Student: The target is a DUF669 domain-containing protein from Candidatus Pacearchaeota archaeon, possibly one domain of it, and the binder is an 84-residue minibinder.
Target sequence: MAEELSSIVEFSVNLKDQEPPEPLPAGKYTGVIRNAEVRESQRGTMYCAVSFHIGADQYPADYKDGSDDGTTIIYRRVGLEDNPQARYGTKRFMEAIGTPLAKKFDVSEWVGLEAALEVGHDTFEGVTRAVVDRVHPA
Starting binder: LNGLNMKNLKIFPLTVRGKPVIVYAFTDENDNIWFYIEEDGRTTLLQAEMDVDQGLFPAVYEMPDGKKVTFKYDDGEERLYYRQ

Here is the predicted structure of the unmutated complex.
């Protein structure tokens, strides 16, 4: 017979008092691509959502709110529309992650590549989150 | 907004440094992105230019106290971010 876990949960903190965790502090980090996925925006434009993972070993010493498993930030600024501005932004991104420049490419092959990330904080709908401001060669 | 044709208008009521700020983001006939910003009875009109690395339309707004806020518009998702 399998043993069942209790359905009763007790935290050490009253949930009414729980505030959102602090975001990853702004700064520079090495990120590793864990996922890259073509998506369509609300208005129908194509982009790539790139999930960067930042290992917990990079946390500043005073940052206590982060997961022991590290932090994932989704970068949604790789434009995939076939126009000069989007193509140039994608070129710069591909150079930053160290992938060959090609007319045809598969974003799933970006998984495992590294980049240097400038991380900042942006507020959306009252919530401040860590975002990737810039991506550079590692 | 003399002479501007407003397309795709989105309205963002915000609180920035404890002050209510309303940002109207829209596109003109030439596909330029604008912010019309209302704060404390004042209005400011800013043109936001694309940051080609990020695919966002930033502009810097100076509040009446001299402090700056950067608004960043994502026209694809129709979302407004800000940084103070």
């Amino acid at each position: 017979m399998a043993e069942e876990l209790s359905s009763i949960v007790e935290f050490s903190v009253n949930l009414k008092d729980q505030e959102p965790p602090e975001p990853l502090p702004a700064g520079k980090y090495t990120g590793v691509i864990r996922n890259a996925e073509v998506r369509e925006s609300q208005r129908g434009t194509m982009y790539c959502a790139v999930s960067f993972h930042i290992g917990a070993d990079q946390y500043p010493a005073d940052y206590k709110d982060g997961s022991d498993d590290g932090t994932t930030i989704i970068y949604r600024r790789v434009g995939l529309e076939d126009n000069p501005q989007a193509r140039y932004g994608t070129k710069r991104f591909m150079e930053a992650i160290g992938t060959p420049l090609a007319k045809k490419f598969d974003v799933s092959e970006w998984v495992g590549l590294e980049a240097a990330l400038e991380v900042g904080h942006d507020t959306f709908e009252g919530v401040t989150r860590a975002v990737v401001d810039r991506v550079h060669p590692a | 907004l003399n002479g501007l044709n407003m397309k795709n208008l989105k309205i963002f009521p915000l609180t920035v440094r404890g002050k209510p700020v309303i940002v109207y983001a829209f596109t003109d006939e030439n596909d330029n992105i604008w912010f019309y910003i209302e704060e404390d009875g004042r209005t400011t009109l800013l043109q936001a230019e694309m940051d080609v690395d990020q695919g966002l339309f930033p502009a810097v707004y100076e509040m009446p106290d001299g402090k700056k806020v950067t608004f960043k518009y994502d026209d694809g998702e129709e979302r407004l971010y800000y940084r103070q």
What does the site look like?

Tutor: It is mostly strand surface with a helix beside it. The target's Arg43, Arg77, Arg92 and Arg134 bring positive charge, Asp122 and Asp133 bring negative charge, and Gln85, Tyr88, Thr123 and Phe124 offer surfaces to pack on. The starting binder meets it with strands and loops. Every structure and verdict here is a prediction model's reading of the interface, not a laboratory measurement.

Student: The first mutant has lysine 72 to arginine and aspartate 74 to asparagine, both on the binder's strand 7. How does it do?

Tutor: It is predicted to be severely damaging, so the start remains the best design so far. The binder's Lys72 packs on the target's Asp122 and forms salt bridges with Asp122 and Asp133; Arg72 keeps all of that but sits near the target's Arg77. Asp74 has a salt bridge with Arg77, and Asn74 has no steady contact. Losing that negative charge probably hurts, though the two mutations are not separated.

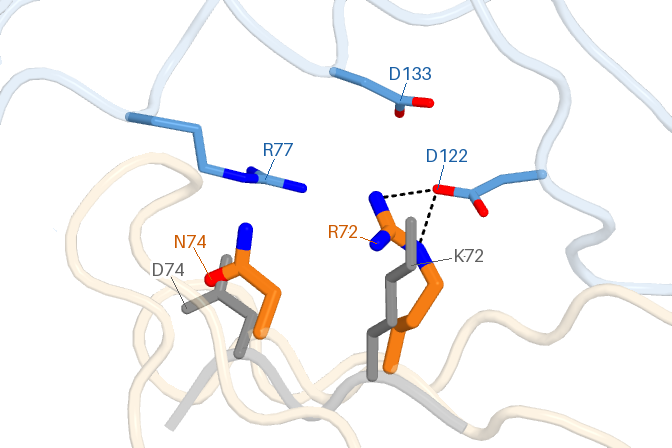
Close-up of lysine 72 to arginine and aspartate 74 to asparagine, with the old side chains gray, the new ones orange and the target's Arg77, Asp122 and Asp133 blue. Throughout, dashed lines are the polar contacts of just the one model drawn; the text counts only contacts that most of the models share.

Student: Next, valine 52 to isoleucine in a loop, proline 58 to methionine on strand 6, and arginine 79 to asparagine on strand 8?

Tutor: A predicted gain, and all three mutations are carried forward. The binder's Val52 packs on the target's Tyr88; Ile52 reaches Gln85 as well, perhaps because it is larger. Residue 58 has no steady contact before or after, and residue 79 packs on Phe124 either way. Some contacts elsewhere disappear, so the credit stays with the trio.

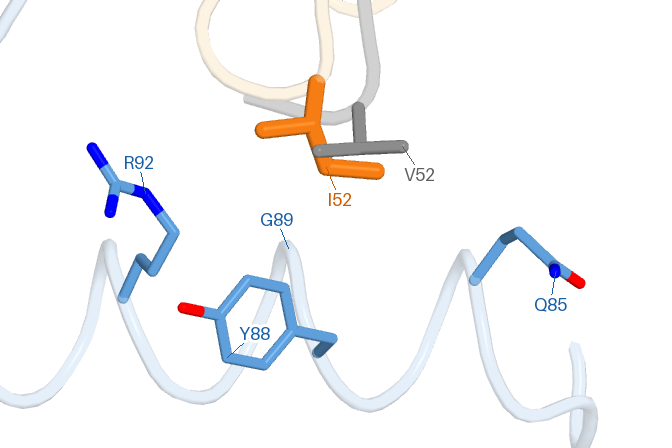
Close-up of valine 52 to isoleucine, with the target's Gln85, Tyr88, Gly89 and Arg92.

Student: From there, aspartate 74 to glutamate, asparagine 79 to alanine and leucine 80 to isoleucine?

Tutor: The modelled interface deteriorates, and the best design so far stands. Yet the binder's Glu74 keeps the salt bridge with the target's Arg77 and adds one with Arg76. Ala79 still packs on Phe124, and residue 80 only grazes Thr123 and Phe124 in both versions. The contacts don't explain this loss.

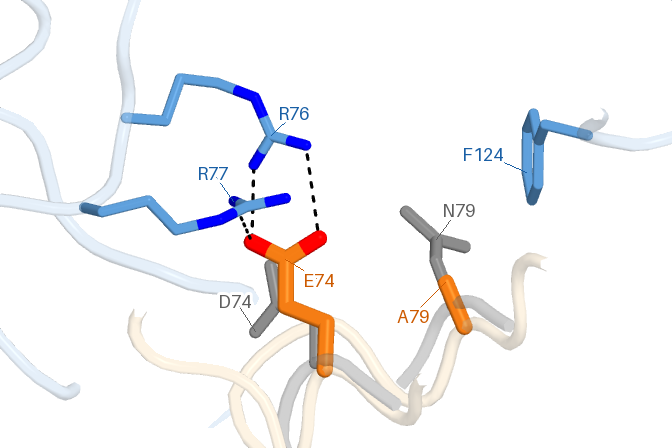
Close-up of aspartate 74 to glutamate and asparagine 79 to alanine, with the target's Arg76, Arg77 and Phe124.

Student: What about glutamate 77 to methionine, in a loop, with tyrosine 82 to lysine on strand 8?

Tutor: That is a large predicted loss, and the mutant is dropped. The binder's Glu77 packs on the target's Ser41 and hydrogen-bonds to Tyr47 and to the backbone of Gln42. Met77 keeps only the packing, as its side chain is nonpolar, which is a likely part of the damage. Lys82 retains Tyr82's listed contacts with Thr123, so its share is unclear.

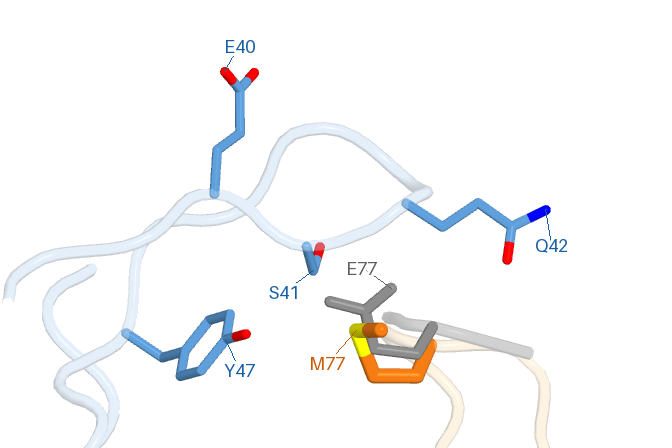
Close-up of glutamate 77 to methionine, with the target's Glu40, Ser41, Gln42 and Tyr47.

Student: And tyrosine 82 to glutamine with arginine 83 to leucine, neighbours on strand 8?

Tutor: Strongly damaging, by prediction; nothing carries over. In the best design so far, the binder's Tyr82 packs on the target's Thr123 and pairs with it backbone to backbone. Arg83 packs on Gly120, hydrogen-bonds to the backbone of His121 and has salt bridges with Asp122 and Asp133. With both changed, the model no longer settles on a placement. Leucine has no charge to offer those aspartates, a plausible cause.

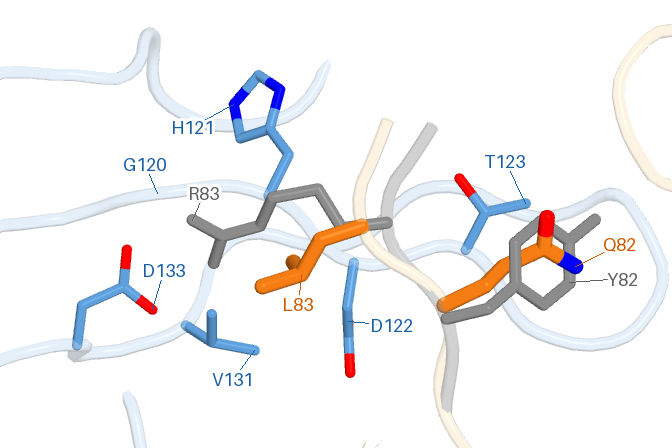
Close-up of arginine 83 to leucine and tyrosine 82 to glutamine, with the target's Gly120, His121, Asp122, Thr123, Val131 and Asp133.

Student: Now isoleucine 52 to proline, leucine 56 to phenylalanine on strand 6, and tyrosine 82 to phenylalanine?

Tutor: These are tolerated: the prediction is about level, so the best design so far is kept. The binder's Pro52 gives up Ile52's packing on the target's Gln85 and Tyr88, while Phe56 gains packing on Arg77 and Met50 picks up Gln85. Phe82 holds every listed contact of Tyr82. Gains and losses may simply offset one another.

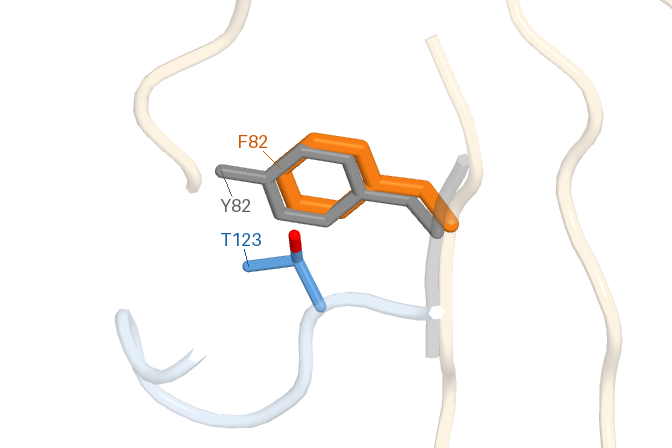
Close-up of tyrosine 82 to phenylalanine, with the target's Thr123.

Student: How about asparagine 8 to glutamate and aspartate 53 to tyrosine, both in loops?

Tutor: Again there is no real change, and the mutant is not adopted. The binder's Asn8 only brushes the target's Arg43, whereas Glu8 forms a salt bridge with it. Asp53 has salt bridges with Arg92 and Arg134; Tyr53 loses both, but still packs on Arg134 and keeps its backbone hydrogen bond to Tyr75. The new charge pair may compensate for the lost ones.

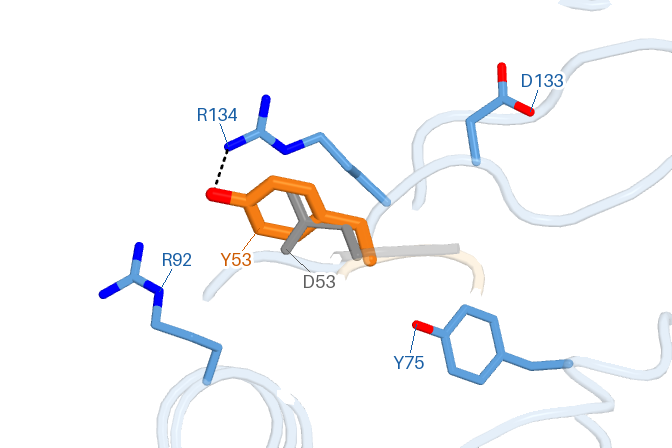
Close-up of aspartate 53 to tyrosine, with the target's Tyr75, Arg92, Asp133 and Arg134.

Student: Then asparagine 8 to aspartate, glutamine 54 to asparagine in a loop, and arginine 83 to lysine?

Tutor: Predicted to be heavily damaging, and set aside. The binder's Asp8 gains a salt bridge with the target's Arg43, and residue 54 shifts its packing from Asp133 to Arg77. Lys83, however, barely reaches His121, Asp122 and Asp133, where Arg83 had a hydrogen bond and two salt bridges. Positive charge alone may not be enough there, though three mutations share the result.

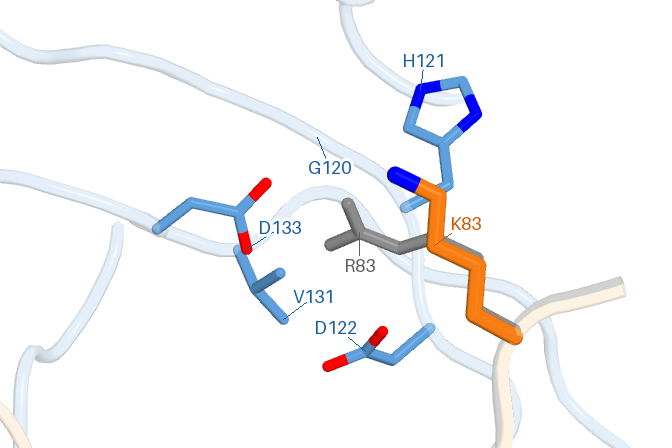
Close-up of arginine 83 to lysine, with the target's Gly120, His121, Asp122, Val131 and Asp133.

Student: Glutamate 78 to phenylalanine and leucine 80 to phenylalanine, both on strand 8?

Tutor: The modelled interface deteriorates sharply, so neither is kept. The binder's Glu78 packs on the target's Arg43, and Leu80 makes only slight contact with Thr123 and Phe124. The mutant has no reliable placement, so its own contacts can't be read. Swapping an acid for a bulky nonpolar ring beside an arginine is one possible reason.

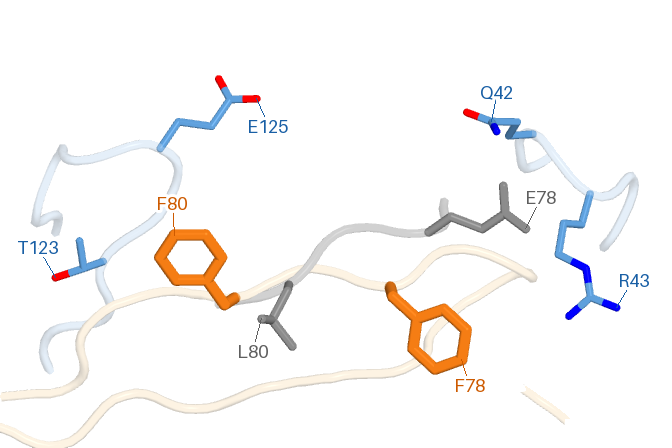
Close-up of glutamate 78 and leucine 80 to phenylalanine, the mutant laid onto the earlier design's pose, with the target's Gln42, Arg43, Thr123 and Glu125.

Student: What of aspartate 53 to glutamate, glutamine 54 to lysine and glutamate 78 to lysine?

Tutor: Another large predicted loss; the best design so far is unchanged. The binder's Asp53 bridges to the target's Arg92 and Arg134, Gln54 packs on Asp133, and Glu78 packs on Arg43. The model finds no dependable pose for the mutant. Lys78 would put like charge beside Arg43, which may contribute, but Glu53 and Lys54 can't be cleared or blamed.

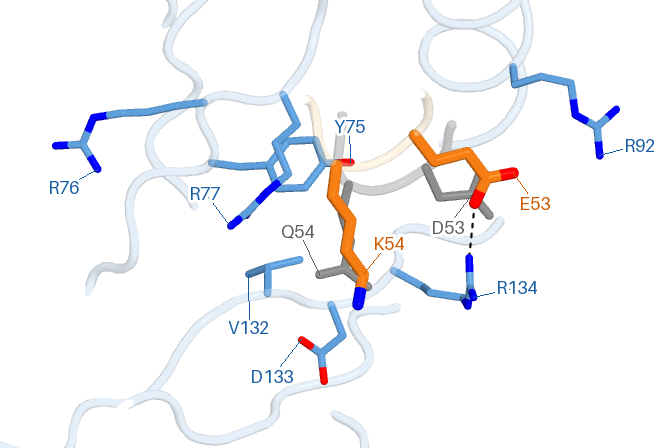
Close-up of aspartate 53 to glutamate and glutamine 54 to lysine, with the target's Tyr75, Arg76, Arg77, Arg92, Val132, Asp133 and Arg134.

Student: Leucine 56 to phenylalanine again, this time with aspartate 74 to glycine?

Tutor: Severely damaging, the model predicts, and not carried forward. The binder's Phe56 again packs on the target's Arg77, but Gly74 hardly touches that arginine, where Asp74 had a salt bridge. Glu77 also loses its packing on Ser41, and Gly76 its backbone pairing with Arg43. Glycine has no side chain to carry a charge, so losing the bridge probably matters.

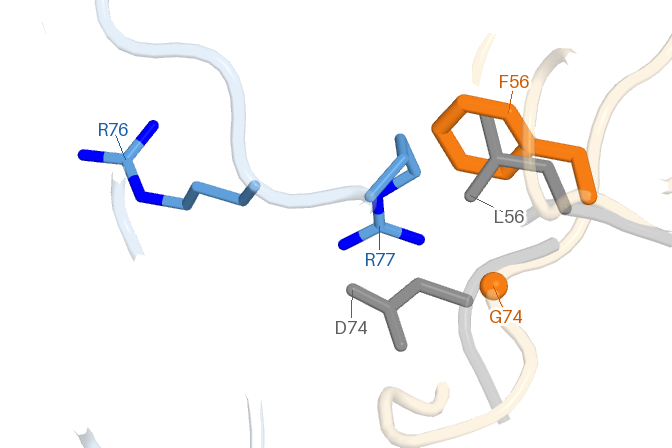
Close-up of leucine 56 to phenylalanine and aspartate 74 to glycine, with the target's Arg76 and Arg77.

Student: Aspartate 53 to asparagine, leucine 56 to alanine and tyrosine 82 to leucine?

Tutor: A steep predicted loss, and the mutant is rejected. No trustworthy pose emerges. Before the change, the binder's Asp53 bridges to the target's Arg92 and Arg134, Tyr82 packs on Thr123, and Leu56 has no steady contact. Asn53 is neutral and can't form those salt bridges, a likely but unisolated factor.

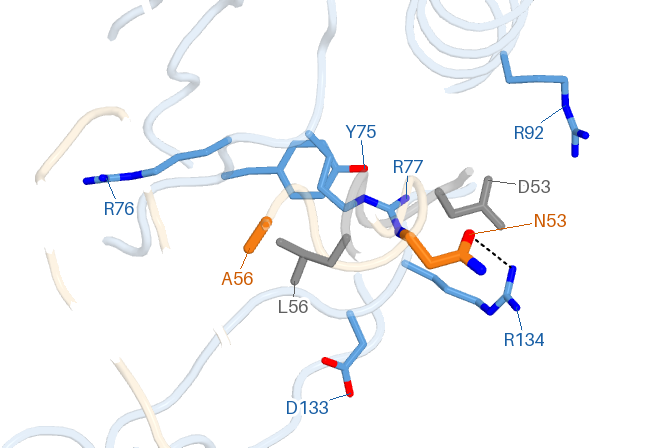
Close-up of aspartate 53 to asparagine and leucine 56 to alanine, with the target's Tyr75, Arg76, Arg77, Arg92, Asp133 and Arg134.

Student: Does aspartate 53 to tyrosine fare any differently alongside aspartate 74 to glutamate and leucine 80 to methionine?

Tutor: Yes, this time there is a clear predicted loss, and the best design so far holds. The binder's Tyr53 packs on the target's Arg134 but lacks both salt bridges and, here, the backbone hydrogen bond to Tyr75. Glu74 keeps its bridge to Arg77, and Met80 touches as lightly as Leu80. The missing charge at 53 may weigh more without Glu8 present.

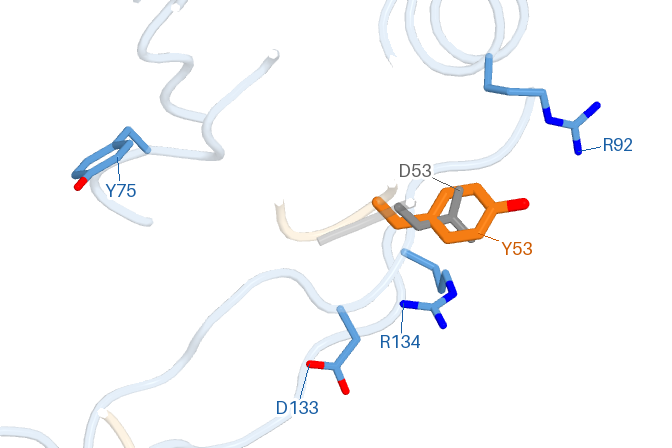
Close-up of aspartate 53 to tyrosine, with the target's Tyr75, Arg92, Asp133 and Arg134.

Student: Isoleucine 52 to glutamine, glycine 76 to tryptophan in a loop, and arginine 83 to asparagine?

Tutor: Badly damaging in the prediction, so none is retained. The binder's Trp76 packs on the target's Thr45, Tyr47, Arg77 and Gly79, but the backbone pairing with Arg43 goes. Gln52 only skims Gln85 and Tyr88. Asn83 keeps the hydrogen bond to His121's backbone without the salt bridges to Asp122 and Asp133. Losing that positive charge probably outweighs the extra packing.

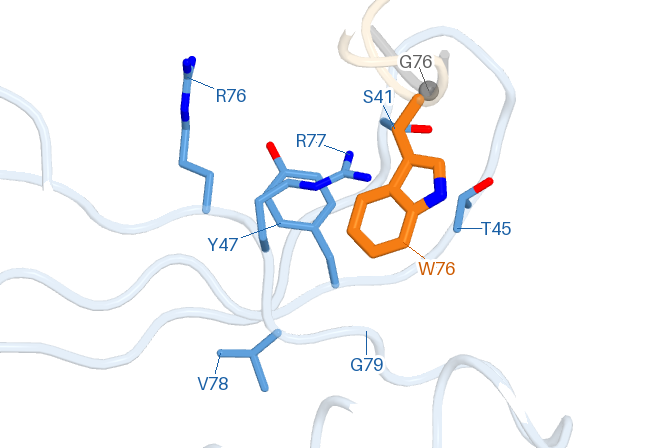
Close-up of glycine 76 to tryptophan, with the target's Ser41, Thr45, Tyr47, Arg76, Arg77, Val78 and Gly79.

Student: Lysine 10 to arginine on strand 1, with methionine 50 to phenylalanine on strand 5?

Tutor: This pair is predicted to be advantageous and becomes the best design so far. The binder's Met50 has no steady contact, while Phe50 packs on the target's Gln85, and Ile52 now packs on Gly89 too. Residue 10 touches nothing steadily in either form. The larger aromatic surface at 50 is the likelier source of the gain, though the pair is untested apart.

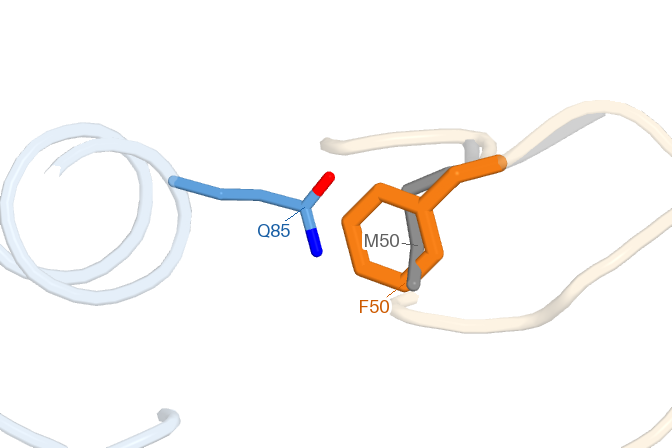
Close-up of methionine 50 to phenylalanine, with the target's Gln85.

Student: Building on that, isoleucine 52 to lysine and arginine 83 to tyrosine?

Tutor: The prediction is a large loss, and both are discarded. The binder's Ile52 packs on the target's Gln85, Tyr88 and Gly89, and Arg83 bridges to Asp122 and Asp133. The mutant gets no confident placement. Tyr83 lacks the positive charge those aspartates meet, which plausibly contributes.

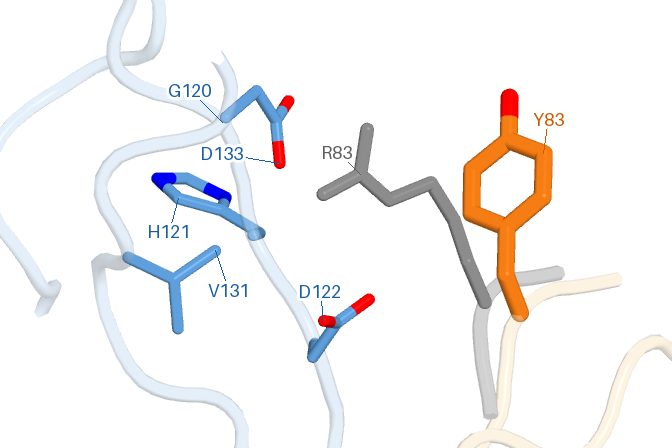
Close-up of arginine 83 to tyrosine, with the target's Gly120, His121, Asp122, Val131 and Asp133.

Student: So which design comes out on top overall?

Tutor: The one with arginine 10, phenylalanine 50, isoleucine 52, methionine 58 and asparagine 79. It is predicted to be better than the start, with a confident modelled interface.
Final binder: LNGLNMKNLRIFPLTVRGKPVIVYAFTDENDNIWFYIEEDGRTTLLQAEFDIDQGLFMAVYEMPDGKKVTFKYDDGEENLYYRQ

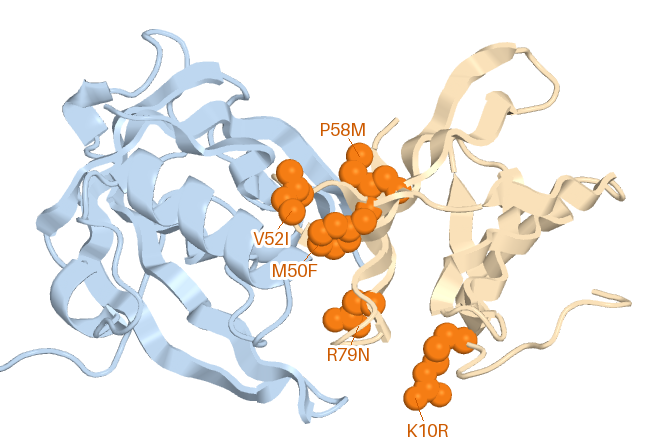
The whole final complex, target pale blue and binder pale orange, with the side chains that differ from the start as orange spheres.

Student: What does this target want from a binder, then?

Tutor: The predictions favor matching its charges first. Arginine at binder position 83 faces the target's Asp122 and Asp133; leucine, lysine, asparagine and tyrosine there all sit in heavily damaged mutants. Aspartate suits 53 and 74, facing Arg92 with Arg134, and Arg77. Tyrosine at 53 is tolerated once, and glutamate at 74 keeps its bridge yet appears only in losing mutants, so charge isn't the whole story. Glutamate looks best kept at 77, for its hydrogen bonds, and at 78, beside Arg43.

An aromatic residue seems to suit 82, where phenylalanine is tolerated. Near Gln85, Tyr88 and Gly89, the predictions favor phenylalanine at 50 and isoleucine at 52, though proline at 52 passes in one mutant. What to avoid is trading the charged residues for neutral or oppositely charged ones, or counting on added bulk: tryptophan at 76 gains packing in a mutant that still fares far worse. Since mutations always arrive together, each of these lessons is a lead, not a proof.